# Substitutions in a nanobody against a Streptomyces integrase

The target was a site-specific integrase from Streptomyces, possibly a single domain of it.

Target sequence: MLQGDAPERDLAAFVLPELGRLQDTGDQWAPYQLLDQDGVVVDPVRVFFAELQAEDKPASTVRSYGMDLLRWWRFLWALNIEWNRATRTDARDFIRWMQIANKPQRLH

Starting nanobody, numbered sequentially like the target: EVQLVESGGGLVQAGGSLRLSCAASGSIAEVYAMGWYRQAPGKQRVVVASINADDDTDYSNSVKGRFTISRDNAKNTVYLQMNSLKPEDTAVYYCWLFDFNLRLYWGQGTQVTVSS

Backbone model:
Amino acid sequence: MLQGDAPERDLAAFVLPELGRLQDTGDQWAPYQLLDQDGVVVDPVRVFFAELQAEDKPASTVRSYGMDLLRWWRFLWALNIEWNRATRTDARDFIRWMQIANKPQRLH
Amino acid sequence: EVQLVESGGGLVQAGGSLRLSCAASGSIAEVYAMGWYRQAPGKQRVVVASINADDDTDYSNSVKGRFTISRDNAKNTVYLQMNSLKPEDTAVYYCWLFDFNLRLYWGQGTQVTVSS
Repeated sequence: MLQGDAPERDLAAFVLPELGRLQDTGDQWAPYQLLDQDGVVVDPVRVFFAELQAEDKPASTVRSYGMDLLRWWRFLWALNIEWNRATRTDARDFIRWMQIANKPQRLH
Repeated sequence: EVQLVESGGGLVQAGGSLRLSCAASGSIAEVYAMGWYRQAPGKQRVVVASINADDDTDYSNSVKGRFTISRDNAKNTVYLQMNSLKPEDTAVYYCWLFDFNLRLYWGQGTQVTVSS
């Protein structure tokens, strides 16, 4: 297949869907939770957040990783990839996408 | 199965330095984040440093400017350079690893003791 072989994704044009959210819980012991597209807590992320307790800024550490994982969740959903079946290529594409998306945007 | 093995702990005088290493072995998915917890006697385990796949780092305020986390992605290895050590840094230090299949792994820990 000339054009159907696993072509590189156009990461610069890739736009994530706005589903799911990172919810502030108001609980210092579990300050954030990641909700999927159905409003359900993503349990393996909840387990990870429980291990990210920082001494004097617990919420800021959890929030930073939470934003990355929300984007990862949206990336998987947009590509129809199950969260526990992502490949090394999928993860590396996402890392490249994050580097592109972190560039400042300017109005012209 | 994945195993995390820490090394580099020990006894050091205040003001001294140690370098911790943690290597992951086994079949592992692409790594998103690695880091270090510590647990002092009678206290809860807390994260002191972390690094993600973009080499973005995060530190607790108590170690900023003294500790430096780094990684070798090819070896799935994370390092913690600890300078200007203080007695309050005495703890068991644990490494952790979180992959892009949302699996979290922990090491067995290495003791760091800083004498006054």

All structures and binding outcomes here were predicted, and none was tested experimentally.

## Tyr32Phe and Asn52Asp

With Tyr32Phe in CDR1 and Asn52Asp in CDR2, the nanobody was predicted to bind better than the starting design. Both original residues had hydrogen-bonded to target Asp68. Phe32 kept the tyrosine's packing against target Tyr65, Asp68 and Leu69 and added Phe48, while Asp52 placed a negative charge near Asp68. Better hydrophobic packing may have outweighed that repulsion. This variant became the running best.

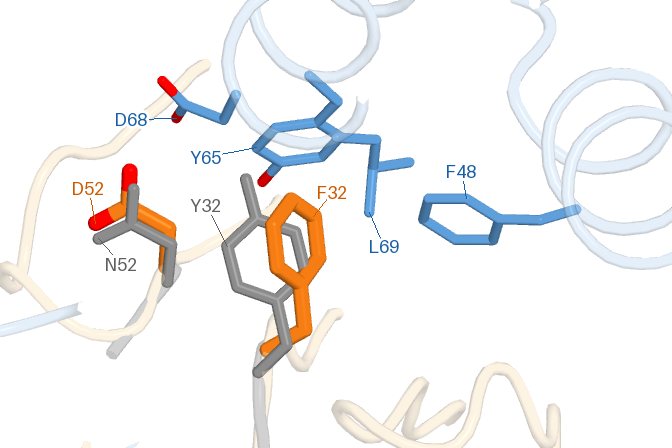
Tyr32Phe and Asn52Asp beside target Phe48, Tyr65, Asp68 and Leu69, with old side chains gray, new ones orange and target residues blue. These views use one predicted model apiece and draw its polar contacts as dashes; the description keeps to bonds found in a majority of the models.

## Thr57Trp and Asn101His

Computed binding fell sharply with Thr57Trp in CDR2 and Asn101His in CDR3. Position 57 had no stable target contact before or after. His101 lost the asparagine's hydrogen bonds to the backbone of target Trp83 and Ala86, the nanobody shifted, and its Leu104 left target Phe48. Either substitution could have been responsible.

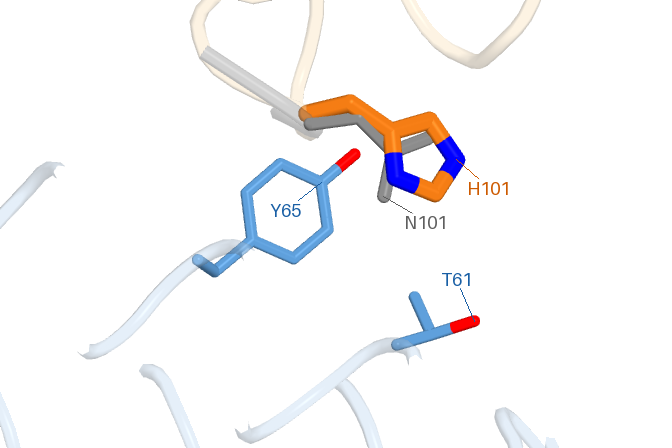
Asn101His with target Thr61 and Tyr65, the old binder overlaid on the new pose.

## Ser50Asp and Asn101Pro

Ser50Asp in CDR2, paired with Asn101Pro, scored far below the running best. The model could not place this variant reliably. Ser50 had packed against and hydrogen-bonded to target Tyr65, so a charge there may have been costly, or proline may have distorted CDR3.

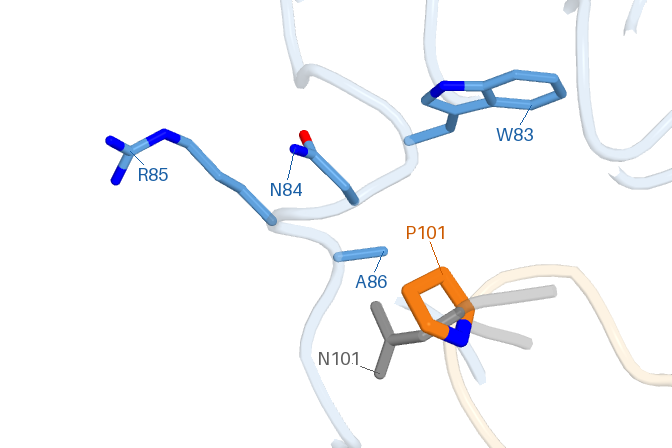
Asn101Pro near target Trp83, Asn84, Arg85 and Ala86.

## Phe98Leu

The CDR3 substitution Phe98Leu was predicted to bind more weakly. Phe98 had bridged target Phe48 and Leu69, whereas the smaller leucine reached only Phe48. Among other losses, binder Phe32 also left Phe48, suggesting that the ring at 98 supported its neighbors' packing.

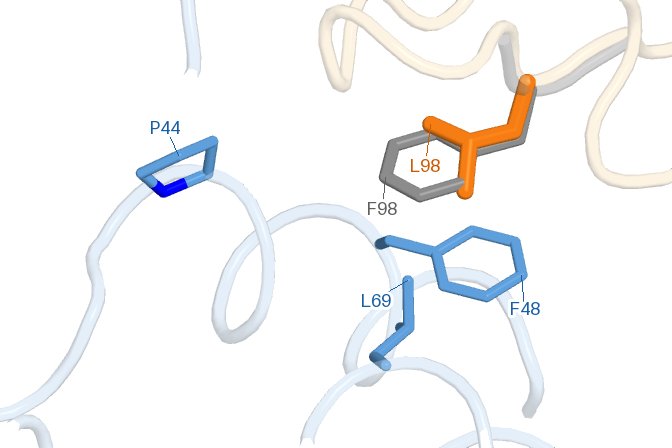
Phe98Leu beside target Pro44, Phe48 and Leu69.

## Leu102Ala

Leu102Ala in CDR3 made the nanobody much less likely to bind, by the model. Leu102 had rested against target Pro44, Val45 and Trp83, and without it no convincing pose emerged. A methyl group was probably too small to fill this hydrophobic patch.

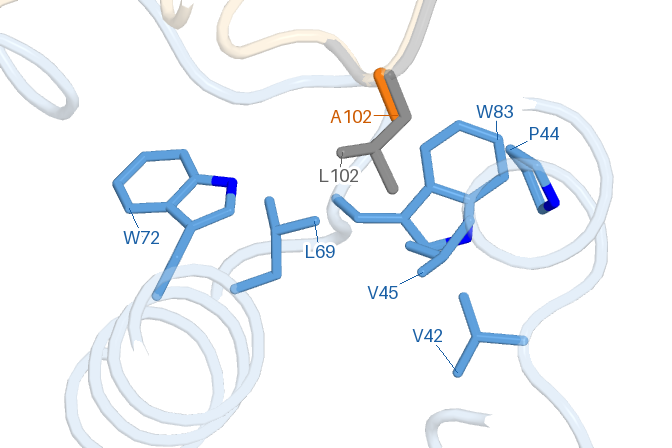
Leu102Ala overlaid on the earlier pose, near target Pro44, Val45 and Trp83.

## Ile51Tyr and Phe98Leu

Combining Ile51Tyr in CDR2 with Phe98Leu gave far worse predicted binding than the running best. Position 51 only grazed target Tyr65 with either side chain, and Leu98 again missed target Leu69. Binder Ser50 stopped packing on Tyr65, and binder Asp54 approached the like-charged target Asp68. The drop exceeded that for Leu98 alone, so the tyrosine may have disturbed CDR2.

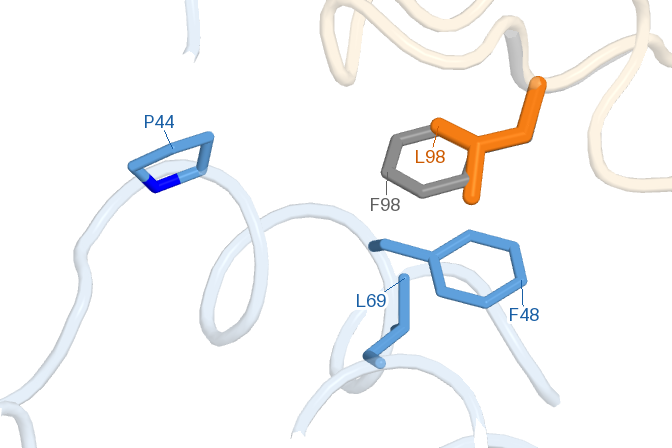
Phe98Leu in this variant, with target Pro44, Phe48 and Leu69.

## Phe32Tyr

Reverting with Phe32Tyr sent computed binding steeply down. No reliable pose remained to preserve the ring's contacts with target Phe48, Tyr65, Asp68 and Leu69. Tyrosine had been accommodated in the starting design alongside Asn52, so its hydroxyl seemed particularly unwelcome with Asp52 present.

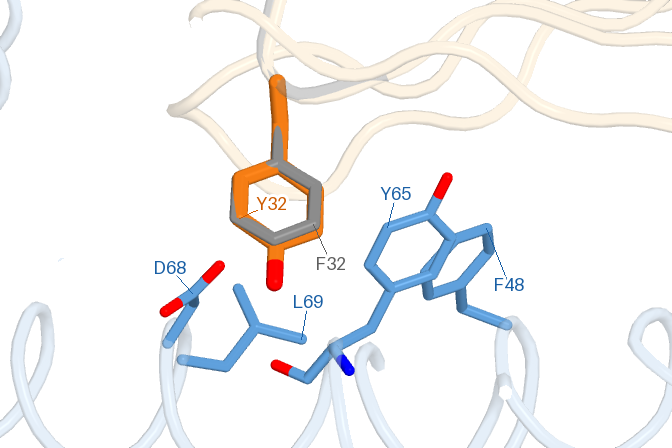
Phe32Tyr overlaid on the earlier pose, among target Phe48, Tyr65, Asp68 and Leu69.

## Phe32Leu and Leu102Phe

The Phe32Leu and Leu102Phe variant was predicted to bind far worse. Its placement on the target was uncertain. Both positions stayed hydrophobic, so shape probably mattered: leucine may have underfilled the site by target Tyr65 and Leu69, or phenylalanine may have crowded target Pro44, Val45 and Trp83.

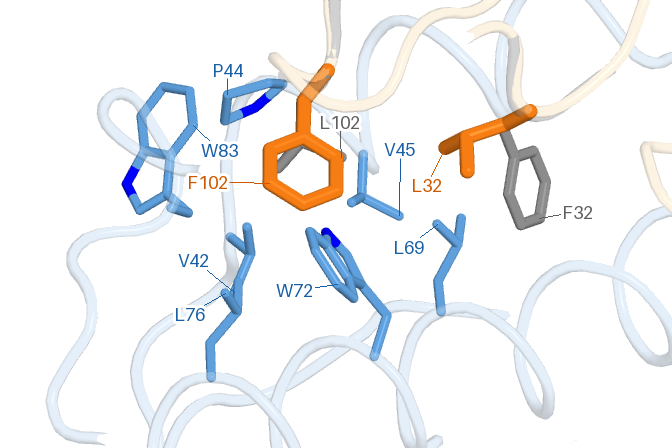
Leu102Phe and Phe32Leu overlaid on the earlier pose, near target Pro44, Val45, Leu69 and Trp83.

## Leu104Thr

Leu104Thr in CDR3 scored well below the running best. Leucine had packed against target Phe48 and Glu51, but the shorter, more polar threonine made no lasting contact. The pose moved and binder Ala33 left target Tyr65, suggesting that Leu104 helped set the nanobody's orientation.

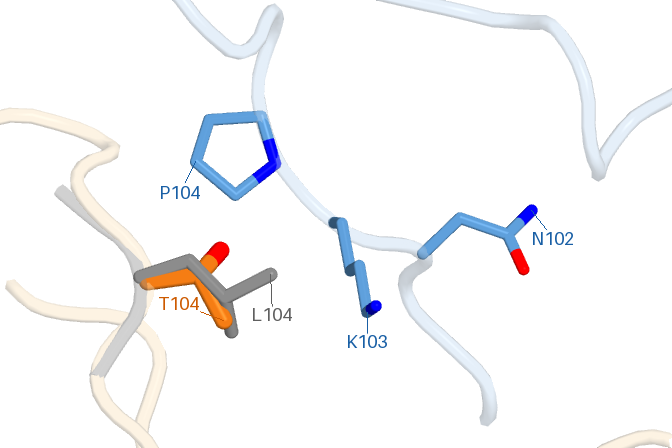
Leu104Thr near target Asn102, Lys103 and Pro104, the old binder overlaid on the new pose.

## Phe32Tyr and Asp58Thr

Phe32Tyr together with Asp58Thr in CDR2 was much less likely to bind, by the model. Asp58 had hydrogen-bonded to target Thr61, and the variant had no dependable pose. Since Tyr32 alone had the same effect, this revealed little about position 58.

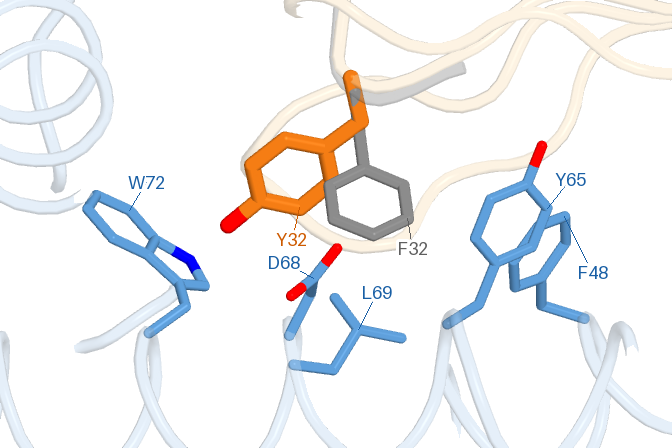
Phe32Tyr overlaid on the earlier pose, with target Phe48, Tyr65, Asp68, Leu69 and Trp72.

## Phe100Gln and Leu102Asn

Computed binding dropped heavily with Phe100Gln and Leu102Asn, both in CDR3. Phe100 had packed against target Trp72, Ala91, Phe94 and Ile95, its backbone hydrogen-bonding to Trp72, while Leu102 had covered the patch around target Val45. The model found no clear pose, plausibly because burying polar amides against these nonpolar surfaces is costly.

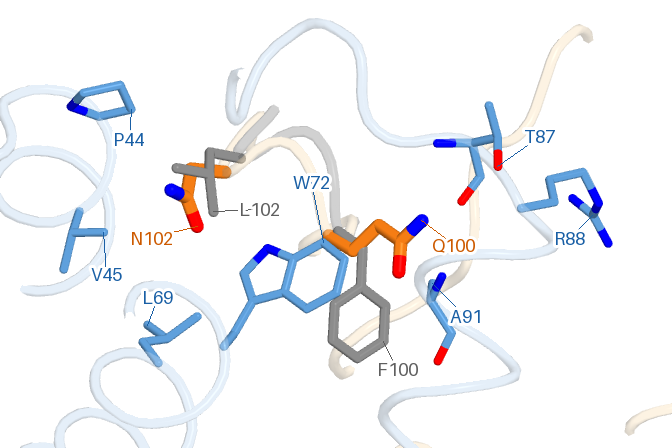
Leu102Asn and Phe100Gln overlaid on the earlier pose, near target Pro44, Val45, Trp72 and Ala91.

## Asp54Leu and Thr57Glu

Asp54Leu and Thr57Glu in CDR2 were predicted to bind more tightly as a pair. Leu54 exchanged the aspartate's hydrogen bond with target Gln99 for packing against Met98 and Gln99. Glu57, like the threonine, had no persistent contact. The added hydrophobic packing was the likelier explanation, though neither substitution was tried alone. Both were carried into the new running best.

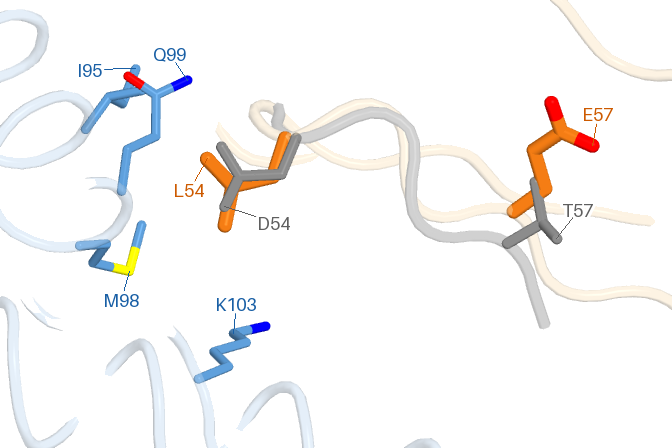
Asp54Leu and Thr57Glu with target Ile95, Met98, Gln99 and Lys103.

## Phe32Met and Phe100Tyr

The variant carrying Phe32Met and Phe100Tyr scored far below the new running best. Met32 retained only target Leu69. Tyr100 kept the backbone hydrogen bond and the packing on target Trp72 and Ala91, but lost Phe94 and Ile95, and the pose shifted. Methionine's flexibility, tyrosine's hydroxyl or both may have loosened the fit.

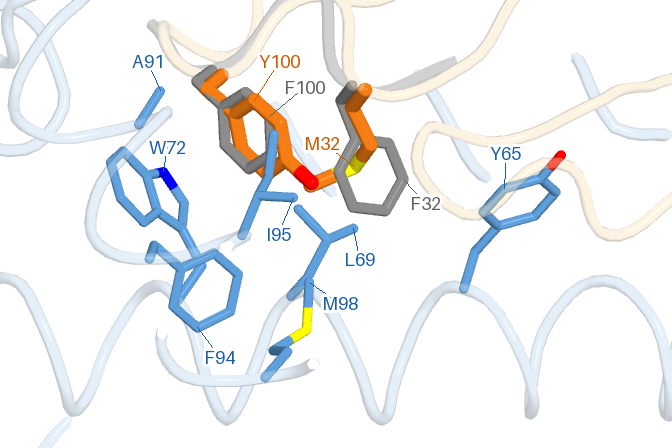
Phe100Tyr and Phe32Met among target Tyr65, Leu69, Trp72, Ala91, Phe94 and Ile95.

## Phe98Trp

Phe98Trp was predicted to bind much more weakly. The larger ring touched target Phe48 and Glu51 but lost Leu69. Despite some new contacts elsewhere, binder Trp96 came away from target Phe48 and Leu52, and binder Leu104 from Phe48. With leucine apparently too small and tryptophan too bulky, position 98 seemed sized for phenylalanine.

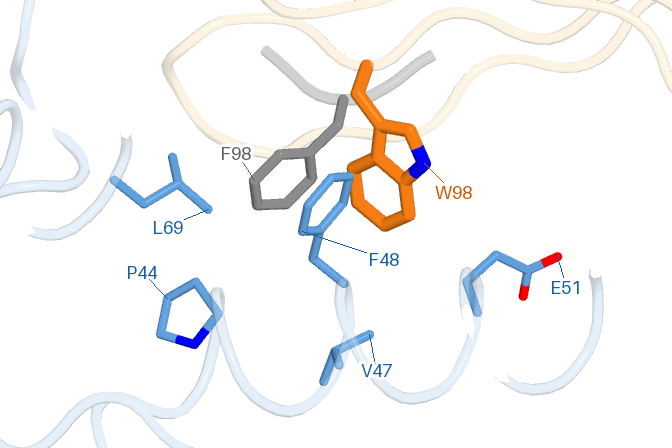
Phe98Trp beside target Phe48, Glu51 and Leu69.

## Asn101Arg

Asn101Arg left computed binding about the same. Arginine kept the hydrogen bond to the backbone of target Ala86, lost the one to Trp83, and lay along Asn84, Arg85 and Ala86. The gains and losses may have cancelled, and the running best was retained.

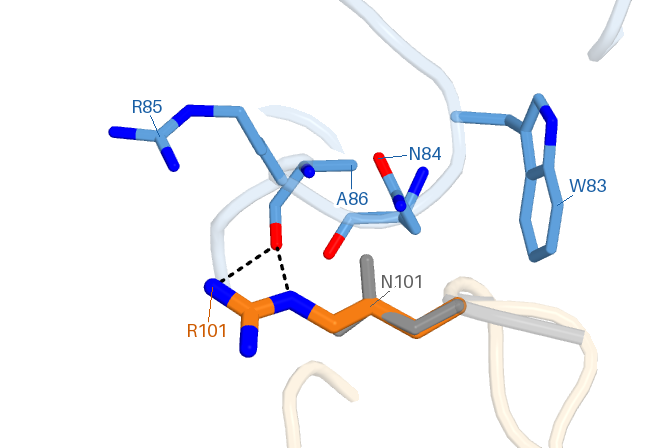
Asn101Arg along target Trp83, Asn84, Arg85 and Ala86.

## Ala29Val and Asn101Arg

Ala29Val in CDR1 with Asn101Arg also scored roughly level with the running best. Alanine had only brushed target Arg88, whereas Val29 packed on Thr87 and made a backbone hydrogen bond with Arg88. Arg101 again hydrogen-bonded to target Ala86. The extra contacts brought no clear benefit, and neither substitution was kept.

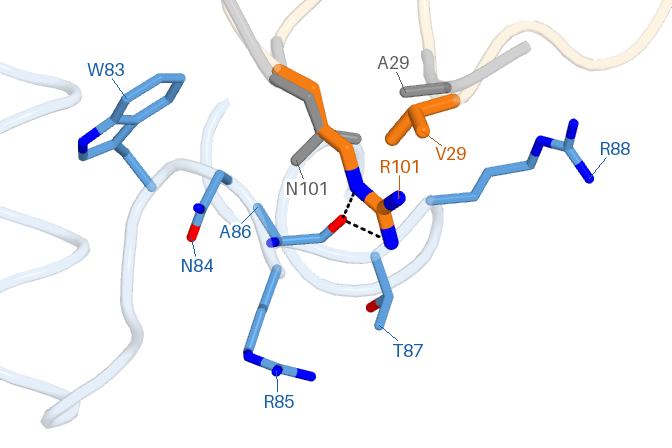
Asn101Arg and Ala29Val near target Asn84, Arg85, Ala86, Thr87 and Arg88.

## Asn101Gly

With Asn101Gly, computed binding went up, and the substitution was kept. Glycine gave up the hydrogen bonds to target Trp83 and Ala86, making only glancing contact with Trp83. Elsewhere, binder Asp58 traded its bonds with target Lys57 and Thr61 for one with Ser60, and binder Ser62 gained a hydrogen bond to target Glu55. These contacts did not clearly explain the gain; glycine's flexibility may have eased the turn between binder Phe100 and Leu102.

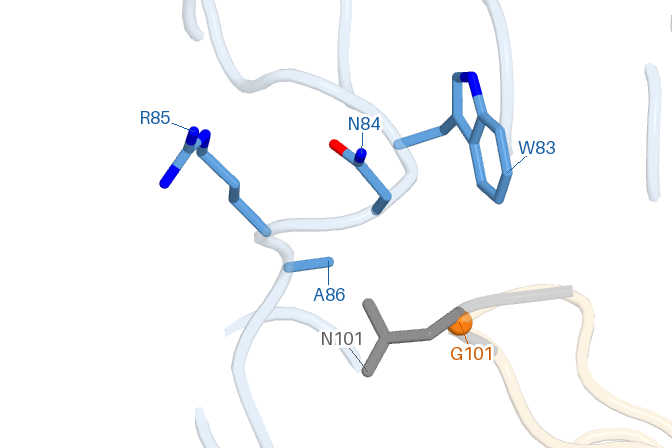
Asn101Gly beside target Trp83, Asn84, Arg85 and Ala86.

## The overall best design

The best design carried Tyr32Phe, Asn52Asp, Asp54Leu, Thr57Glu and Asn101Gly. It was predicted to bind far better than the start, with a confidently modelled interface.

Final sequence: EVQLVESGGGLVQAGGSLRLSCAASGSIAEVFAMGWYRQAPGKQRVVVASIDALDDEDYSNSVKGRFTISRDNAKNTVYLQMNSLKPEDTAVYYCWLFDFGLRLYWGQGTQVTVSS

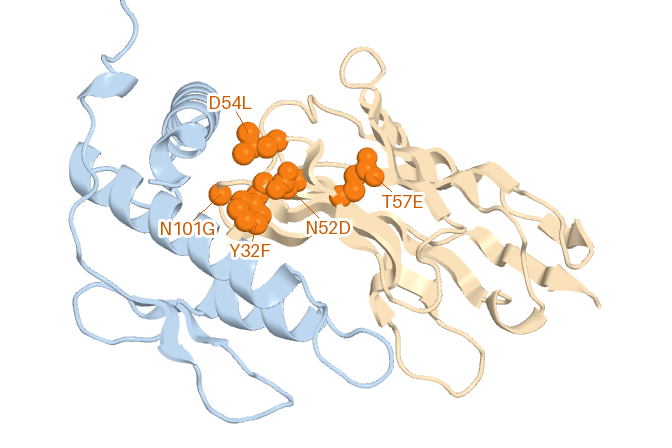
The final complex, with the target pale blue, the binder pale orange and side chains differing from the start as orange spheres.

## What this target wants from a binder

The predictions favored closely fitted hydrophobic side chains. Binder Phe32, Phe98 and Leu104 gathered around target Phe48, with both rings also reaching Leu69, and Leu102 covered target Pro44, Val45 and Trp83. Single substitutions supported each of these choices. Evidence from paired substitutions also favored Phe100 against target Trp72, Phe94 and Ile95, and Leu54 against target Met98 and Gln99.

Polar contacts surrounded this core, including binder Glu30 with target Arg88, binder Ser50 with target Tyr65, and framework Tyr37 and Arg45 with target Glu51, though none was probed alone. At binder position 101, the model preferred glycine to hydrogen-bonding side chains.

The predictions argued against shrinking binder Leu102 or Leu104, resizing Phe98, or putting polar groups into the core, notably Tyr32 alongside Asp52.